# Shaping a minibinder for an amino acid ABC transporter ATP-binding protein

Our starting design is a helical minibinder of 93 residues that rests three helices and a loop against its target, the ATP-binding protein of an amino acid ABC transporter.

Target sequence: MSMISVQNVSKKFGSREILKGLSFDVEENEFVALVGPSGSGKSTLLNMIGLLDNIDSGKILINGKVLPKVNSRSAVNYRKNVINYLFQSNALISTASVKDNLMLAMTFTEFSKDEKEKKIKETLRFVGLENRLNSKVNELSGGEQQRIAIVRAILKPGDIILADEPTGSLDPDMAQKSFDLIRSLRDQFGKTILIVTHNLDHAKQCDRIVSLKSAYLI

Starting design: SLEEKAKELAKNILQAAEENDMVFAVKNAQKLADLLGYVKNPQEAIGKIIKAFLEMEKEGDLEKLIRKVMEVLEKDYGIPKEILEEVLEEVRQ

Structure prediction before any mutation:
Amino acid sequence: MSMISVQNVSKKFGSREILKGLSFDVEENEFVALVGPSGSGKSTLLNMIGLLDNIDSGKILINGKVLPKVNSRSAVNYRKNVINYLFQSNALISTASVKDNLMLAMTFTEFSKDEKEKKIKETLRFVGLENRLNSKVNELSGGEQQRIAIVRAILKPGDIILADEPTGSLDPDMAQKSFDLIRSLRDQFGKTILIVTHNLDHAKQCDRIVSLKSAYLI
Amino acid sequence: SLEEKAKELAKNILQAAEENDMVFAVKNAQKLADLLGYVKNPQEAIGKIIKAFLEMEKEGDLEKLIRKVMEVLEKDYGIPKEILEEVLEEVRQ
């Protein structure tokens, strides 16, 4: 059963065609790597699946339903309750505490404040960072910040994880540890993961690889 | 036109703030900075928007969130206050 279905999707920026008639599926609980050269549209595709940009033509389905336009009210529900984003450092507020960042991710849950704090502590323990609850994010190492972003993806509602170069700024040892933790989102939390990465060793550890090619300029 | 596209992006940002939708607000704020080309420090402007959403989470004051976002759009993005007030009125209809 396909959780995400990309059907003949095209996207242009001005005269430059980034994607031309792209099709592929991602199954429920699948961990899929999206690879391709710089400029091939990998991040653009994630943004379109994530309802952050519109497609130009074609359609994208999540759970068998065609995605709405990004500025529609139904798109708000997808961003709040269906889709998780594991994007680069812009996703954490560097001058705010770990607790503040994670509470923000849980805004749309129905948990009480006390229950949210309990869940935050439990999930931080899972990644070995319970002692960082009250630290400001800018006091953490890059690897610690990446683990906080992963904790956010566990805590925020939604079964789809869209990850864009989530380990790209980490040294090889930390990149592997973070990748293993991201894989645990599928293995232990039942998430469906679509990851963009330049790390071919990590791509080979995913369930499947989808390769993109750059569209020719016209 | 550039003005029409900028107004549309500002509308998306204010609509996102009205619905407490930080991710969409930030994405459209990035698009607006790219479109305009003259925003001095886009990261600082976006940081101010994100901080306003954190304050909304802590305090629950939607009107403060809206006011802070409009302030960033006027001062950091250079969109006239009169245009922003018109757009907010359209969002709230």

The binder's first helix lies by target Arg73 and Val76, its second spans target Leu52, Val70 and Leu104, and its third runs past target Ile93 and Asp100. All structures and outcomes here are computed predictions, with no experiment behind them. Each design is made from, and compared with, the best so far, which we call the template.

## 1. N12H/E19S

In the binder's first helix, Asn12 grazes target Asn71, while Glu19 forms a salt bridge with target Arg73, rests on Val76 and hydrogen-bonds to the Lys80 backbone. What happens with histidine at 12 and serine at 19?

Result: The pair ranks far lower, with no reliable binding pose. Serine may be unable to replace glutamate's reach and charge, but this design alone cannot separate the mutations.

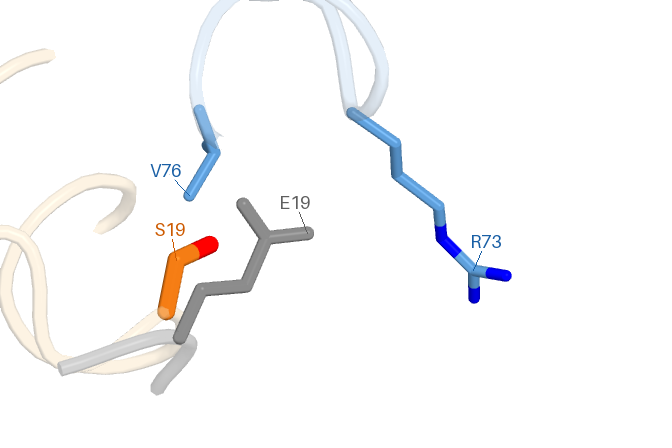
E19S, with the old side chain in gray, the new one in orange, and target Arg73 and Val76 in blue. Dashes in these pictures mark polar contacts in a single prediction; the text follows the consensus of the predictions, so the two can differ.

## 2. F24K

Binder Phe24, on the second helix, nestles against target Val70, Asn71 and Arg79. Can lysine take its place?

Result: Predicted affinity falls sharply, and the binder's placement becomes uncertain. Losing the broad ring is a likely cause, perhaps compounded by a positive charge near target Arg79.

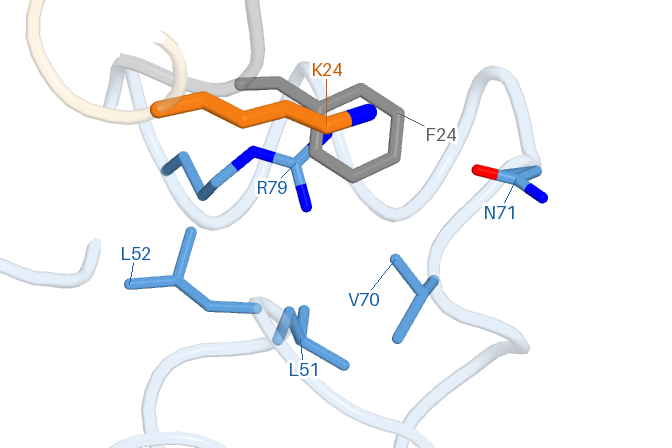
F24K beside target Val70, Asn71 and Arg79.

## 3. K58Y

On the third helix, binder Lys58 makes a salt bridge with target Asp100. How does tyrosine fare here?

Result: The mutation is predicted to be very damaging. No dependable pose emerges, but neutral tyrosine cannot keep the charge pair, which suggests that this bridge matters.

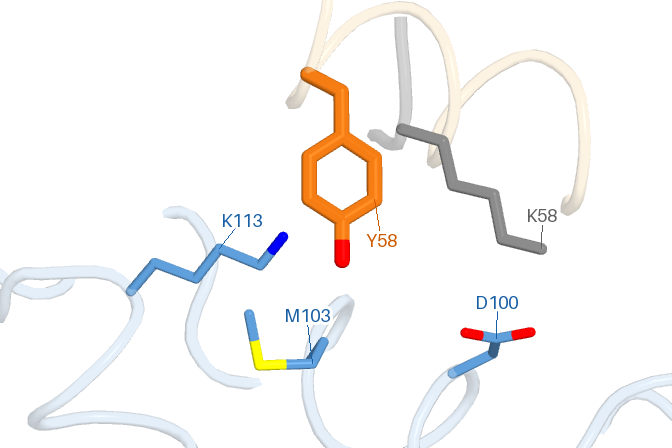
K58Y with target Asp100, Met103 and Lys113.

## 4. F24L/Q30E

Leucine replaces the binder ring lying against target Val70, Asn71 and Arg79, and glutamate replaces binder Gln30, a second-helix residue with no lasting target contact. What should we expect?

Result: This design ranks far below the template and cannot be placed with confidence. Leucine may fill the ring's space poorly, though the added negative charge could also contribute.

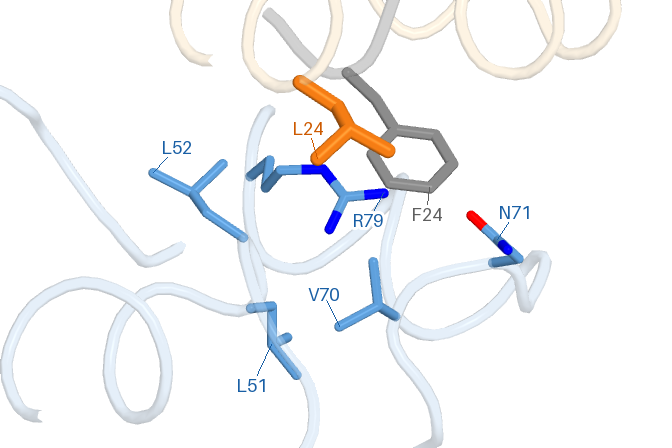
F24L near target Leu52, Val70 and Arg79.

## 5. N12K

Binder Asn12 only brushes target Asn71. Does a lysine there make a difference?

Result: It is predicted to be very harmful, leaving no trustworthy pose. The faint original contact does not explain so large an effect.

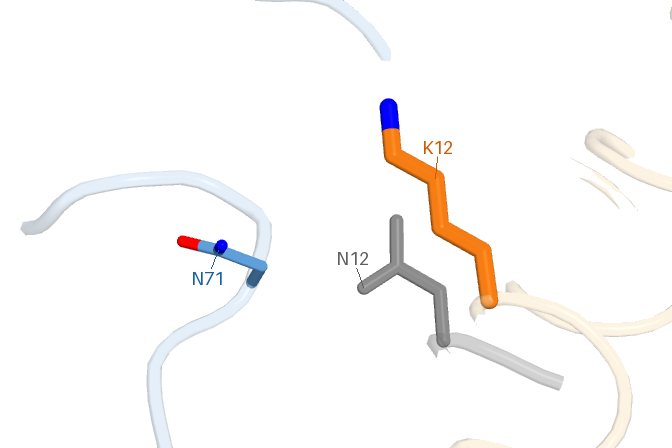
N12K next to target Asn71.

## 6. F24D

Target Arg79 is among the neighbors of binder Phe24. What if position 24 carries the opposite charge, as aspartate?

Result: Predicted affinity falls steeply, and the binding geometry is unresolved. Any attraction to the arginine apparently fails to repay the lost packing.

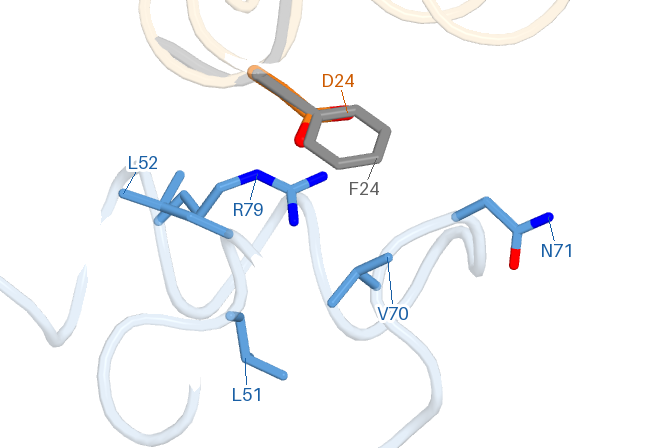
F24D laid onto the template's pose, with target Val70, Asn71 and Arg79.

## 7. F24H

Histidine is aromatic too, though smaller and more polar. Can it stand in for binder Phe24 against target Val70, Asn71 and Arg79?

Result: The design ranks far lower and lacks a convincing pose. A flat ring alone seems insufficient, so size and hydrophobic surface probably count.

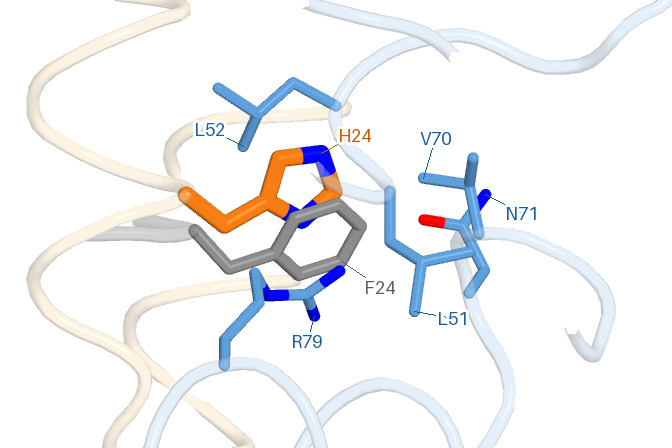
F24H among target Leu52, Val70, Asn71 and Arg79.

## 8. E19P

Binder Glu19 reaches from the first helix to target Arg73, Val76 and Lys80. What does proline do here?

Result: Proline is predicted to be severely damaging, with no clear placement of the binder. It cannot form the salt bridge and, lacking a backbone NH, may also disturb the helix.

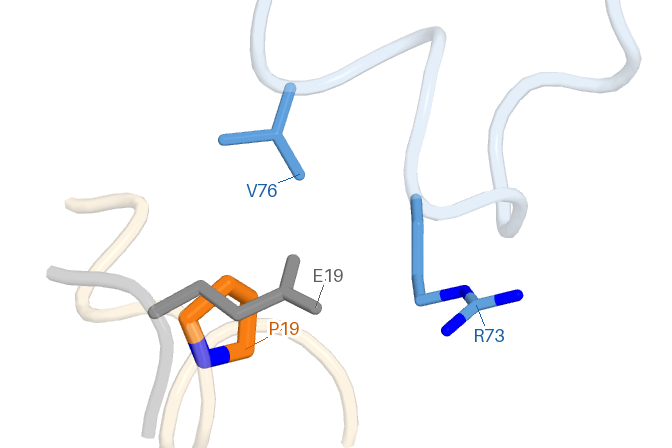
E19P facing target Arg73 and Val76.

## 9. K27Y

Binder Lys27, on the second helix, leans on target Leu52. How does tyrosine compare?

Result: Predicted affinity rises sharply, and this becomes the template. Tyr27 packs against target Leu52 and Asn47 and hydrogen-bonds to Asp53, while binder Asp21 gains contact with target Val76. A ring tipped with a hydroxyl plausibly suits this mixed nonpolar and polar patch.

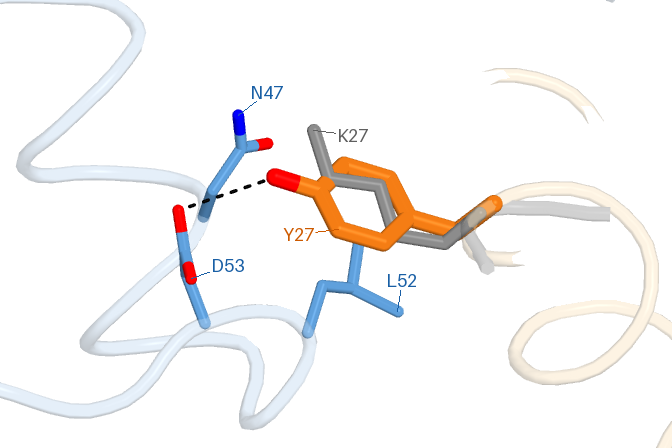
K27Y with target Asn47, Leu52 and Asp53.

## 10. F24A

In this template, binder Phe24 touches target Leu52 as well as Val70, Asn71 and Arg79. Will alanine serve?

Result: The mutation is predicted to be very harmful, and no reliable pose remains. A methyl group presumably leaves most of that surface uncovered.

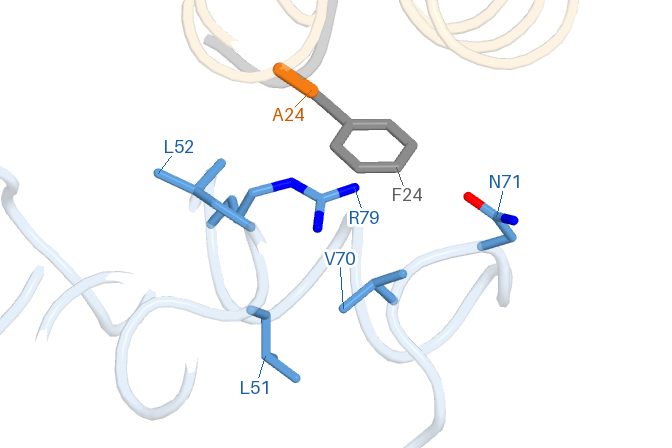
F24A beside target Leu52, Val70, Asn71 and Arg79.

## 11. G47E

Binder Gly47 sits in the third helix without any persistent target contact. What follows from giving it a glutamate side chain?

Result: The mutation is predicted to be helpful and joins the template. Glu47 hydrogen-bonds to target Ser94, so the gain probably comes from reaching a polar loop that glycine cannot. Replacing glycine may also steady the helix.

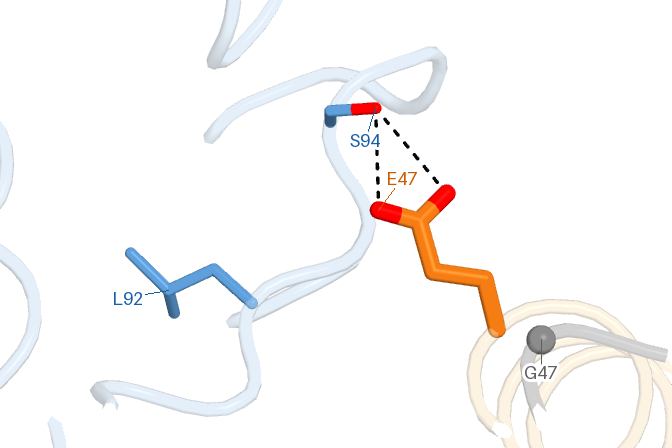
G47E near target Leu92 and Ser94.

## 12. N20F/F24W

Asn20, in the binder's loop, rests on target Phe108, and binder Phe24 covers target Leu52, Val70, Asn71 and Arg79. What if both grow, to phenylalanine and tryptophan respectively?

Result: The pair is predicted to be tolerated, ranking about level, so the template stays. Phe20 touches target Leu104, Thr107 and Phe108, while Trp24 keeps the old neighbors except Asn71. Binder Tyr27 loses target Asn47, and binder Lys31 loses its salt bridge to target Asp53. Gains and losses may cancel.

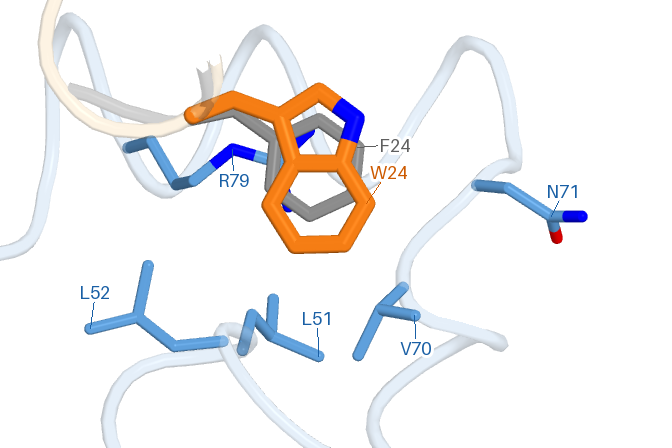
F24W with target Leu52, Val70, Asn71 and Arg79.

## 13. N12H

Binder Asn12 still just skims target Asn71. What does histidine do on its own?

Result: It is predicted to be harmless, but brings no gain and is not kept. His12 makes no stable contact, and binder Gln15 loses its hydrogen bond to the target Asn71 backbone. This points toward E19S as the trouble in design 1, although the template has changed since.

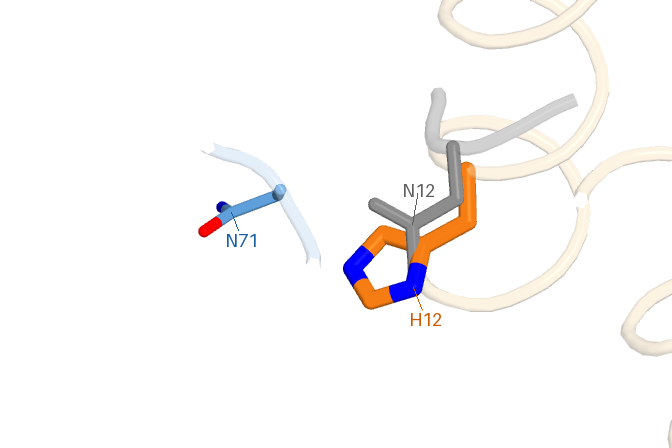
N12H alongside target Asn71.

## 14. M22L

Binder Met22, on the second helix, lies against target Leu104. Does branched leucine change anything?

Result: Predicted affinity holds about steady, and the template keeps methionine. Leu22 also meets target Leu104, though binder Glu57 loses touch with target Met103. Either hydrophobic side chain appears adequate.

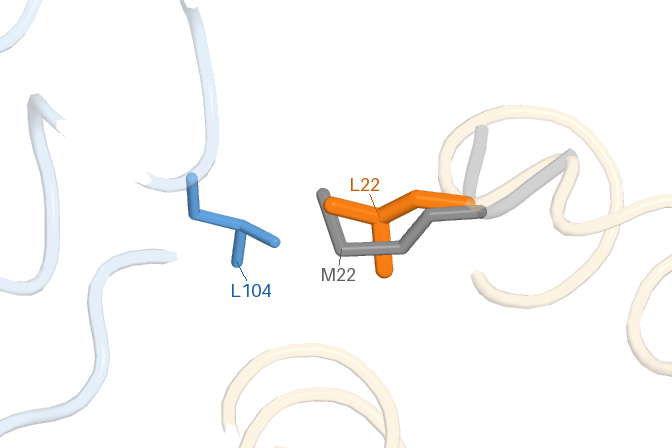
M22L against target Leu104.

## 15. Y27N/I50Q

Binder Tyr27 now contacts target Asn47 and Leu52, and binder Ile50, on the third helix, sits against target Ala91 and Ile93. What happens when they become asparagine and glutamine?

Result: Together they are predicted to be advantageous, and both are carried forward. Asn27 retains target Leu52, while Gln50 retains target Ile93 and hydrogen-bonds to the Ala91 backbone. Binder Lys31 and Glu47 gain hydrogen bonds to the backbones of target Leu52 and Thr95, respectively. Meanwhile, binder Phe24 loses target Leu52, and binder Glu57 loses target Thr107. The new bonds may outweigh the lost packing, but neither mutation can be credited alone.

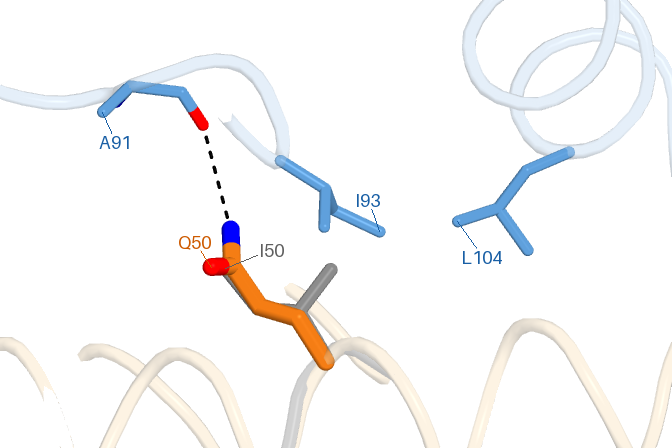
I50Q with target Ala91, Ile93 and Leu104.

## 16. K31R

From the second helix, binder Lys31 hydrogen-bonds to the target Leu52 backbone and forms a salt bridge with target Asp53. How does arginine compare?

Result: The design ranks about the same, so lysine stays. Arg31 makes the same interactions, suggesting that either long, positive side chain will do.

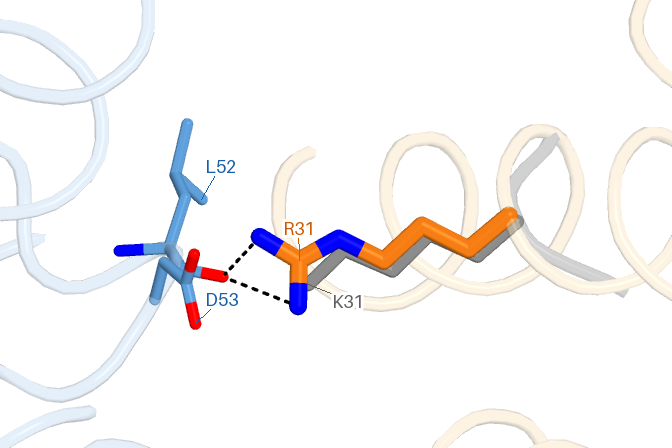
K31R beside target Leu52 and Asp53.

## What this target asks of a binder

The best design overall is design 15, which carries K27N/G47E/I50Q relative to the start. It ranks far higher than the start and has a confidently predicted interface.

Final design: SLEEKAKELAKNILQAAEENDMVFAVNNAQKLADLLGYVKNPQEAIEKIQKAFLEMEKEGDLEKLIRKVMEVLEKDYGIPKEILEEVLEEVRQ

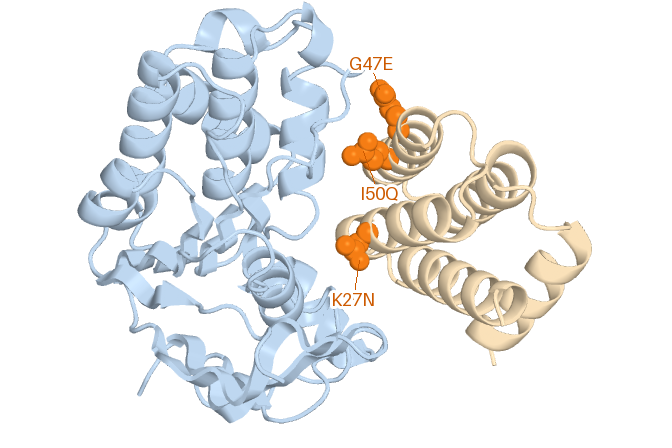
The final complex, with the target in pale blue, the binder in pale orange, and the side chains that differ from the start as orange spheres.

The predictions favor a large aromatic residue at binder position 24, against target Val70 and Arg79. Phenylalanine serves, and tryptophan is tolerated alongside N20F. They also favor complementary charges: binder Glu19 facing target Arg73, and binder Lys58 facing target Asp100. Lysine or arginine at binder position 31 suits target Asp53, and methionine or leucine at binder position 22 suits target Leu104.

Along the target loop from Ala91 to Thr95, the favored side chains are polar and long enough to form hydrogen bonds, like binder Glu47 and Gln50. Binder position 27 stays against target Leu52, with tyrosine preferred over lysine, and asparagine doing well in combination with Gln50.

The predictions argue against small, charged or polar replacements for binder Phe24, against proline at 19, and against tyrosine at 58. Leucine at 24 and serine at 19 are suspect, though each appears only in a pair. Lysine at binder position 12 is also best avoided, even though that position hardly meets the target.